Side-chain swaps in an antibody Fv against a TfoX/Sxy family protein

Target, a TfoX/Sxy family protein: MGTRAETMDFLTDQLTALPNIRTRKMFGEYCLYCDDKPVAFVCDDELFVKPTEAGREYIGDPVEAPAYPGSKMYYLVSGDRWEDREWITGLIDVTATALPPAKPKPKPKPKPKTPAKPKPKPT

Starting Fv, numbered sequentially along each chain: VH: QVQLQQSGPRLVRPSQTLSLTCAISGDSISNGFAFWSWIRQSPSRGLEWLGRTVQFGGGENDYAVSVKSRITVNPDTSRNQFTLQLNSVTPEDTALYYCARSEVDKGAFDIWGQGTLVTVSS VL: QSALTQPASVSGSPGQSITISCTGTSSDIGRFDYVSWYQQHPDKAPKVLLYEVSKRYSGVSSRFSGSKSGNTASLTISGLQAEDQADYHCSSWSDSNSWVFGGGTKLTVL

In silico complex, binder last:
Amino acid sequence: MGTRAETMDFLTDQLTALPNIRTRKMFGEYCLYCDDKPVAFVCDDELFVKPTEAGREYIGDPVEAPAYPGSKMYYLVSGDRWEDREWITGLIDVTATALPPAKPKPKPKPKPKTPAKPKPKPT
Amino acid sequence: QVQLQQSGPRLVRPSQTLSLTCAISGDSISNGFAFWSWIRQSPSRGLEWLGRTVQFGGGENDYAVSVKSRITVNPDTSRNQFTLQLNSVTPEDTALYYCARSEVDKGAFDIWGQGTLVTVSS
Amino acid sequence: QSALTQPASVSGSPGQSITISCTGTSSDIGRFDYVSWYQQHPDKAPKVLLYEVSKRYSGVSSRFSGSKSGNTASLTISGLQAEDQADYHCSSWSDSNSWVFGGGTKLTVL
Repeated sequence: MGTRAETMDFLTDQLTALPNIRTRKMFGEYCLYCDDKPVAFVCDDELFVKPTEAGREYIGDPVEAPAYPGSKMYYLVSGDRWEDREWITGLIDVTATALPPAKPKPKPKPKPKTPAKPKPKPT
Repeated sequence: QVQLQQSGPRLVRPSQTLSLTCAISGDSISNGFAFWSWIRQSPSRGLEWLGRTVQFGGGENDYAVSVKSRITVNPDTSRNQFTLQLNSVTPEDTALYYCARSEVDKGAFDIWGQGTLVTVSS
Repeated sequence: QSALTQPASVSGSPGQSITISCTGTSSDIGRFDYVSWYQQHPDKAPKVLLYEVSKRYSGVSSRFSGSKSGNTASLTISGLQAEDQADYHCSSWSDSNSWVFGGGTKLTVL
């Protein structure tokens, strides 16, 4: 089905404490990058974090599922968990730290991110 | 119309490397909605998925456990093709080899090459 | 040792319905709905019929239908025709991060 832009706006707003967060839209879903490393997929408005030993220890008994038909197993992280800003920031950070360095690109010209963020405003 | 055209040698000696090429027309190897796979078929084992190249999410390839130590699948974006290399072959690698496209959101192989029968023998 | 078990052969008469089974485990068919079916005529590459258990690819006759219960997926061909004589293969995603196939079923139309 797909992932709504509002879901990605919320998630990226939760992660503003991390440097170099960006997203890439693919086949109606999104790939989340931290430090140019692909750390997670967001598919059908659900968050699927790349498995790492540090991430497994951080989550404690993670649920594993494919992000899309025929994908590797990822850690499926419920929306309740990523509403906790400090917790989700920690998970993405330990995951990015554990993943190998990003490969250099021959001709990078990244498209700027959308400037608008959906922030909940106080009443 | 998407078509996959295979090429490569049909006879390989034991311990050598099996190399096949799959040329893509009507689609792009960089298509973010597709996986590009190698699948082989033998009378004793039927169809076997060997591995794929991925052009999104960091470009990580996936390989079947049975061949993981010997296989490489390489994209070539400039020629719009992808290759199979299978090292250290034995007669058990004799099979009809197919390249195939699958659609990411459907998880099925919708376009197949014509097949290449590769014989591994002395 | 294919990961999925299919009968080696099935047969039917024109106009009848037949069902081909594909049995896996809780690590593949029992865990995922990523089951696909392929028709293969002699000396031809496989042709996709169904994906996600029961969904037909464009141009595939509504005589082909699919279902799944537990660890077993099924392909049903209704209104059997001579042209349906072929080999049929099932496939599923596996939690070993690979696609697995059945051993194939030869359908004979008598």

All structures and effects on binding described here came from computational prediction, and none was measured in a laboratory.

The first design combined VH Phe33Ser with VH Val54Tyr, and predicted binding was stronger than at the start. In CDR-H1, Phe33 had rested against target Phe27, which serine only grazed. In CDR-H2, Val54 had lacked a steady contact, whereas the longer tyrosine just reached target Tyr68 and Lys72. These faint contacts did not explain the gain or reveal which swap produced it. Both were carried forward.

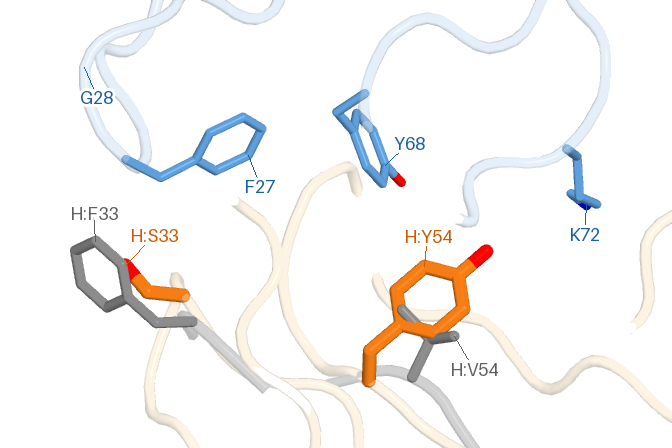
VH Phe33Ser and Val54Tyr with target Phe27, Gly28, Tyr68 and Lys72, showing old side chains in gray, new ones in orange and target residues in blue. The close-ups each come from a single predicted structure, whose polar contacts are dashed; a bond that most other predictions lack is treated as absent in the text.

Pairing VH Val104Ser with VL Ser94Asn made predicted binding far weaker than for the best design so far. Val104 in CDR-H3 had packed against target Phe27 and Tyr68, while Ser94 in CDR-L3 had only brushed target Met73. The new Fv could not be placed reliably and was dropped. Losing a nonpolar contact with the aromatic rings was a plausible cause, although neither swap was tested alone.

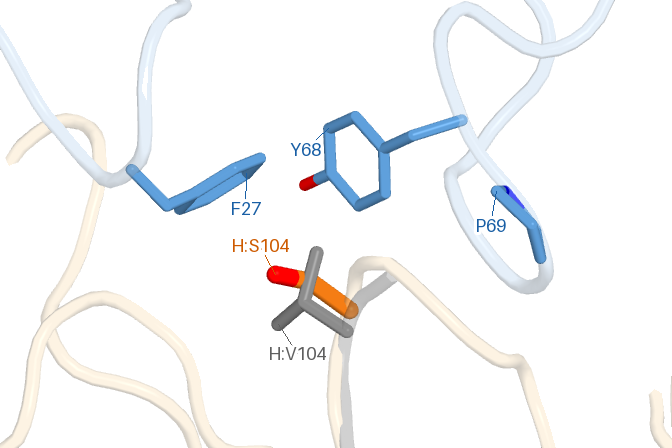
VH Val104Ser with target Phe27, Tyr68 and Pro69.

VH Phe56Trp left predicted binding about the same. This CDR-H2 phenylalanine lay against target Met26, Phe27, Phe41 and Tyr68, and tryptophan extended the contact to Tyr30 and Cys31. Covering more of this hydrophobic patch apparently added little, so Phe56 stayed.

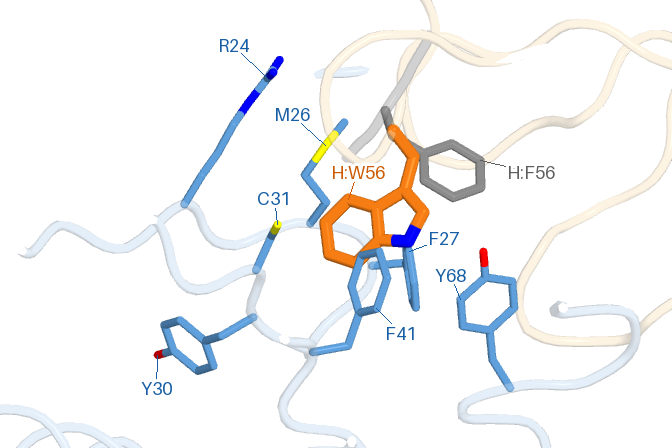
VH Phe56Trp with target Met26, Phe27, Tyr30, Cys31, Phe41 and Tyr68.

With VH Arg52Tyr and VH Gly59Gln, both in CDR-H2, predicted binding was much weaker. Arg52 had formed a hydrogen bond to the backbone of target Gly70, and Gly59 had lightly touched target Lys103. No dependable binding orientation emerged, and this design alone could not separate the effects. Neither swap was kept.

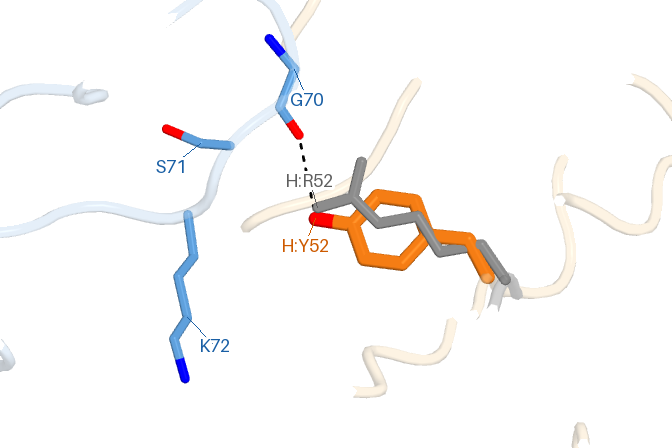
VH Arg52Tyr with target Gly70, Ser71 and Lys72.

VH Ser33Thr made no appreciable difference to predicted binding. Threonine, larger by a methyl group, packed against target Phe27 where serine had only grazed it. The closer contact brought no evident benefit, and Ser33 was retained.

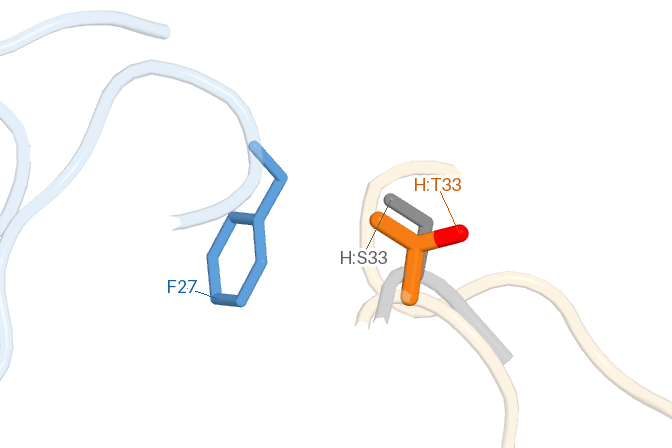
VH Ser33Thr with target Phe27.

When VH Gly59Gln was tried alone, predicted binding was essentially unchanged. A marginal contact with target Lys103 gave way to an equally marginal one with Pro106, and glycine was kept. This tolerance pointed to VH Arg52Tyr as the likely source of the earlier loss.

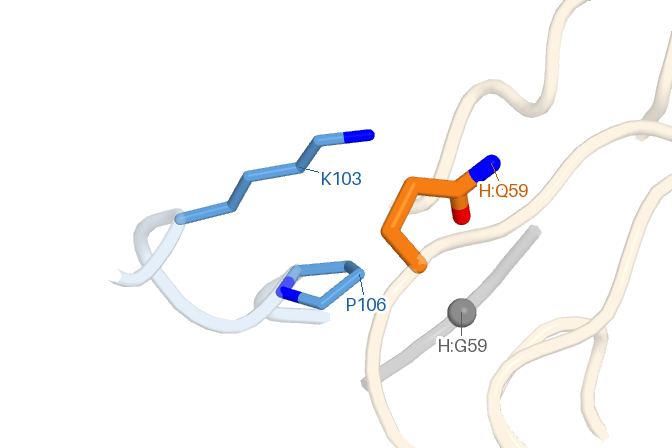
VH Gly59Gln with target Lys103 and Pro106.

The VH Phe56Val design roughly matched the best design so far in predicted binding. Valine held on to target Phe41 and Tyr68 but gave up packing against Met26 and Phe27. Because valine, phenylalanine and tryptophan fared alike, the position appeared to accept hydrophobic side chains of quite different sizes. Phe56 again remained.

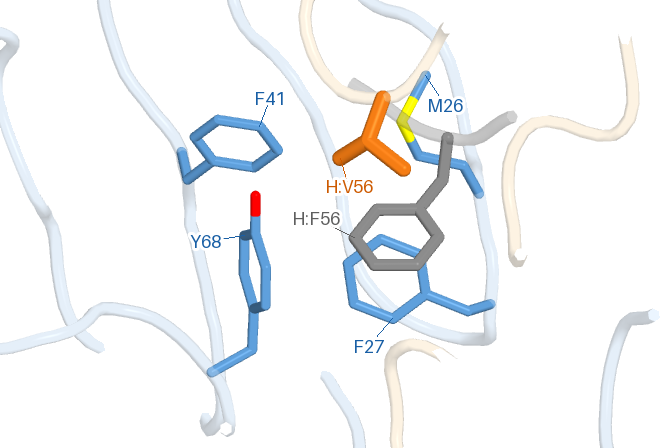
VH Phe56Val with target Met26, Phe27, Phe41 and Tyr68.

VH Arg52Gln gave far weaker predicted binding and was discarded. The Fv no longer had a well-defined position on the target. Glutamine can donate hydrogen bonds, but it is shorter than arginine and uncharged, so it probably could not reproduce the bond to the backbone of target Gly70. A need for arginine's reach and geometry would also fit the tyrosine result.

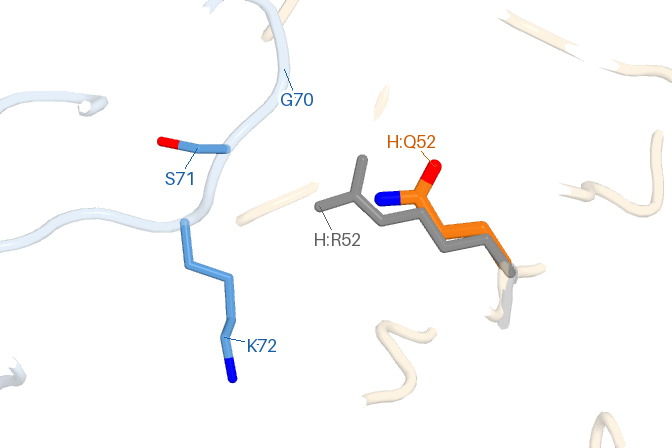
VH Arg52Gln, laid onto the earlier design's pose, with target Gly70, Ser71 and Lys72.

Predicted binding became stronger with VH Gly32Asp in CDR-H1. Glycine had scarcely reached target Phe27, whereas aspartate formed a salt bridge with target Arg24 and packed against Met26. Elsewhere, VH Ser33 settled against target Phe27 and the VH Gly58 backbone gained a hydrogen bond to target Lys103, while VH Glu60 lost its salt bridge with target Lys50. The new charge pair beside the hydrophobic patch likely drove the gain, and the swap was carried forward.

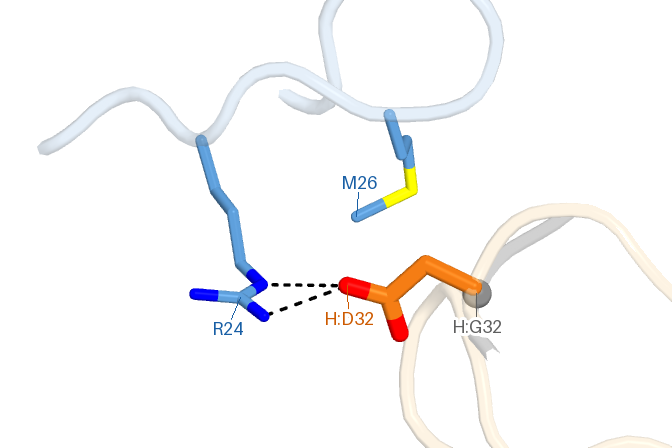
VH Gly32Asp with target Arg24 and Met26, the old binder laid onto the new pose.

Combining VH Glu60Trp with VH Val104Phe led to much weaker predicted binding. Glu60 in CDR-H2 had formed a salt bridge with target Lys72, and Val104 had lain against target Phe27 and Tyr68. The new complex was too uncertain to assign contacts. The lost charge, crowding by the larger rings, or both could have been responsible, and the pair was dropped.

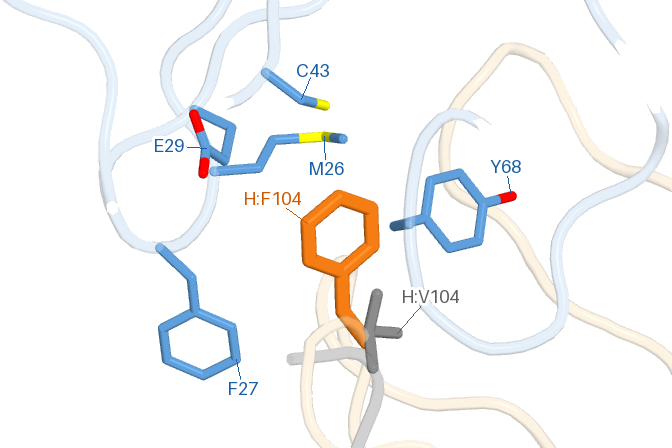
VH Val104Phe with target Met26, Phe27, Glu29, Cys43 and Tyr68.

VH Asp105Lys, a charge reversal in CDR-H3, yielded stronger predicted binding. Aspartate had only skimmed target Phe27 and Pro69, but lysine packed against Phe27 and formed a salt bridge with target Glu29. Its hydrocarbon stem and positive tip probably suited this mix of aromatic and acidic residues. VL Arg31 stopped packing against target Met73, yet this became the best design so far.

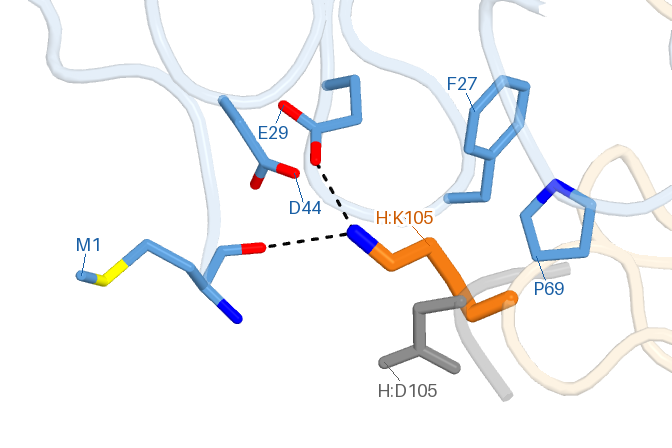
VH Asp105Lys with target Met1, Phe27, Glu29, Asp44 and Pro69.

After VL Asp95Thr in CDR-L3, predicted binding held about level. Both side chains made only glancing contact with target Met73, suggesting that the charge here mattered little. The swap was not adopted.

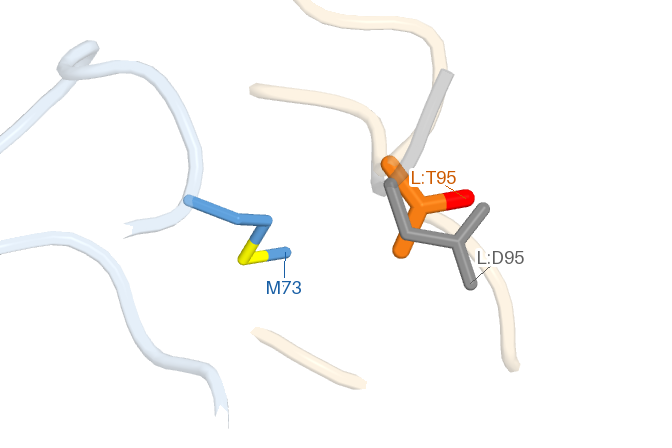
VL Asp95Thr with target Met73.

VH Ser28Lys in CDR-H1 had little effect on predicted binding. Neither residue touched the target consistently, so the added charge had no steady partner. Serine was retained.

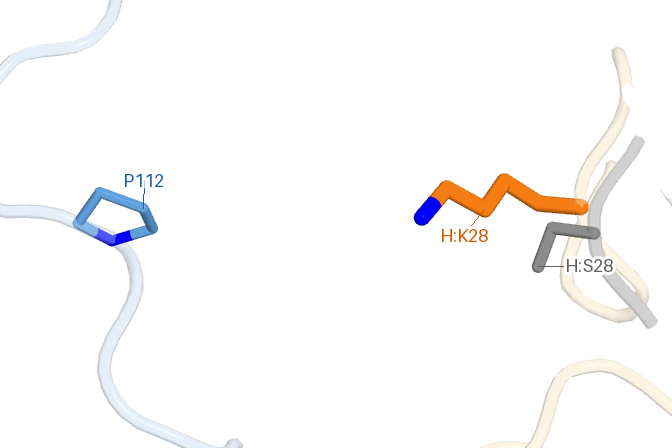
VH Ser28Lys with target Pro112.

For the design carrying VH Phe35Ile and VL Tyr34Leu, predicted binding was stronger. In CDR-H1, Phe35 had packed against target Tyr68, which isoleucine only brushed. In CDR-L1, Tyr34 had covered target Pro66 and Pro69, and leucine kept only Pro69. VH Ser33 also eased away from target Phe27. The reduced contacts did not account for the gain, and neither swap could be credited separately. Both were carried forward.

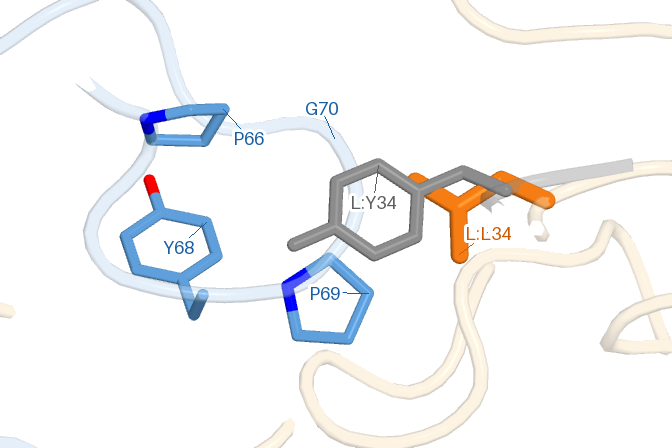
VL Tyr34Leu with target Pro66, Tyr68, Pro69 and Gly70.

VH Asp32Ala together with VH Ser33Arg left predicted binding far weaker. Alanine lost the salt bridge with target Arg24 and made only faint contact with Met26 and Phe27, while the new arginine packed against target Phe27. The missing salt bridge was a likely contributor, given the earlier gain from Asp32, but added positive charge near target Arg24 may also have mattered. Both swaps were set aside.

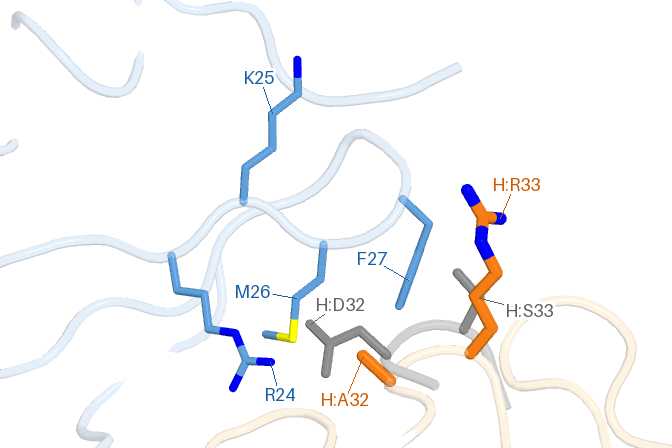
VH Asp32Ala and Ser33Arg with target Arg24, Lys25, Met26 and Phe27.

With VH Gly107Leu in CDR-H3, predicted binding was weaker. Leucine packed against target Pro69, which glycine had hardly touched. However, VH Asp62 lost its packing against target Lys72, VL Phe32 its packing against target Pro66, and VL Trp93 its hydrogen bond to the target Ser71 backbone. The added bulk may have disturbed the fit along this target loop, and glycine was kept.

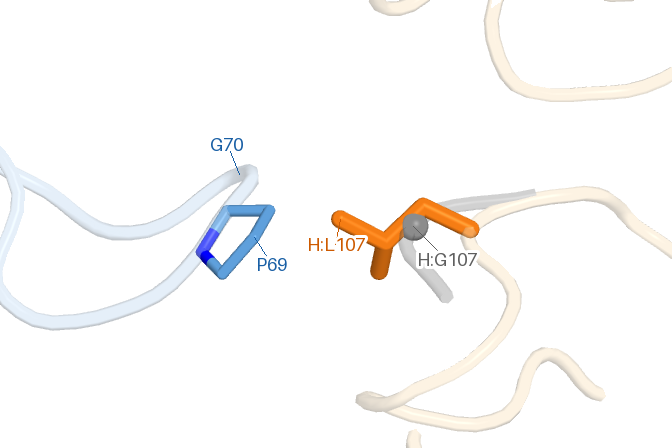
VH Gly107Leu with target Pro69 and Gly70.

The best design overall carried VH Gly32Asp, Phe33Ser, Phe35Ile, Val54Tyr and Asp105Lys, along with VL Tyr34Leu. Its predicted binding was far stronger than that of the starting Fv, and its interface was modelled with confidence.

Final Fv: VH: QVQLQQSGPRLVRPSQTLSLTCAISGDSISNDSAIWSWIRQSPSRGLEWLGRTYQFGGGENDYAVSVKSRITVNPDTSRNQFTLQLNSVTPEDTALYYCARSEVKKGAFDIWGQGTLVTVSS VL: QSALTQPASVSGSPGQSITISCTGTSSDIGRFDLVSWYQQHPDKAPKVLLYEVSKRYSGVSSRFSGSKSGNTASLTISGLQAEDQADYHCSSWSDSNSWVFGGGTKLTVL

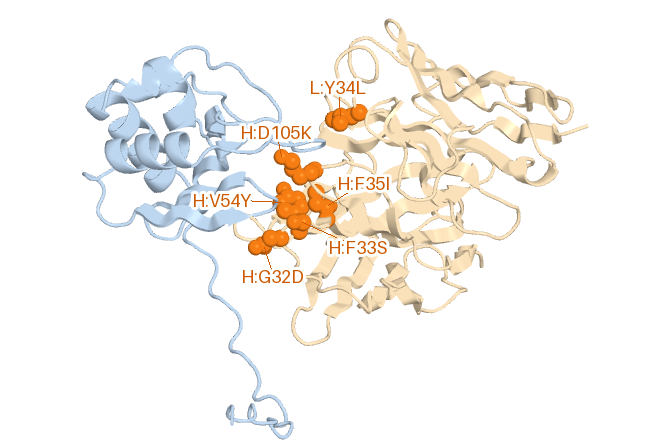
The whole final complex, with the target in pale blue, the binder in pale orange and side chains that differ from the start as orange spheres.

Overall, the predictions favored hydrophobic contact with target Phe27 and Tyr68, flanked by complementary charges. The best-supported gains came from an acidic residue at VH 32 facing target Arg24 and a long basic one at VH 105 facing target Glu29. Valine appeared to suit VH 104, although its replacements were tested only alongside other swaps. VH 56 accepted small and large hydrophobic side chains, and VH 33 accepted serine or threonine.

Along the target loop from Pro66 to Met73, the predictions favored arginine at VH 52, bonded to the target Gly70 backbone, and glycine at VH 107. Aliphatic residues at VH 35 and VL 34 were preferred as a pair over aromatic ones. In the final model, VL Phe32, Trp93, Asn97 and Trp99 also lined this loop, VH Glu60 and the framework residue VH Asp62 paired with target Lys72, and Glu60 again reached target Lys50, but none of these was varied alone. The predictions argued against replacing VH Arg52, removing the acid at VH 32 or adding bulk at VH 107, and extra contact did not by itself bring stronger predicted binding.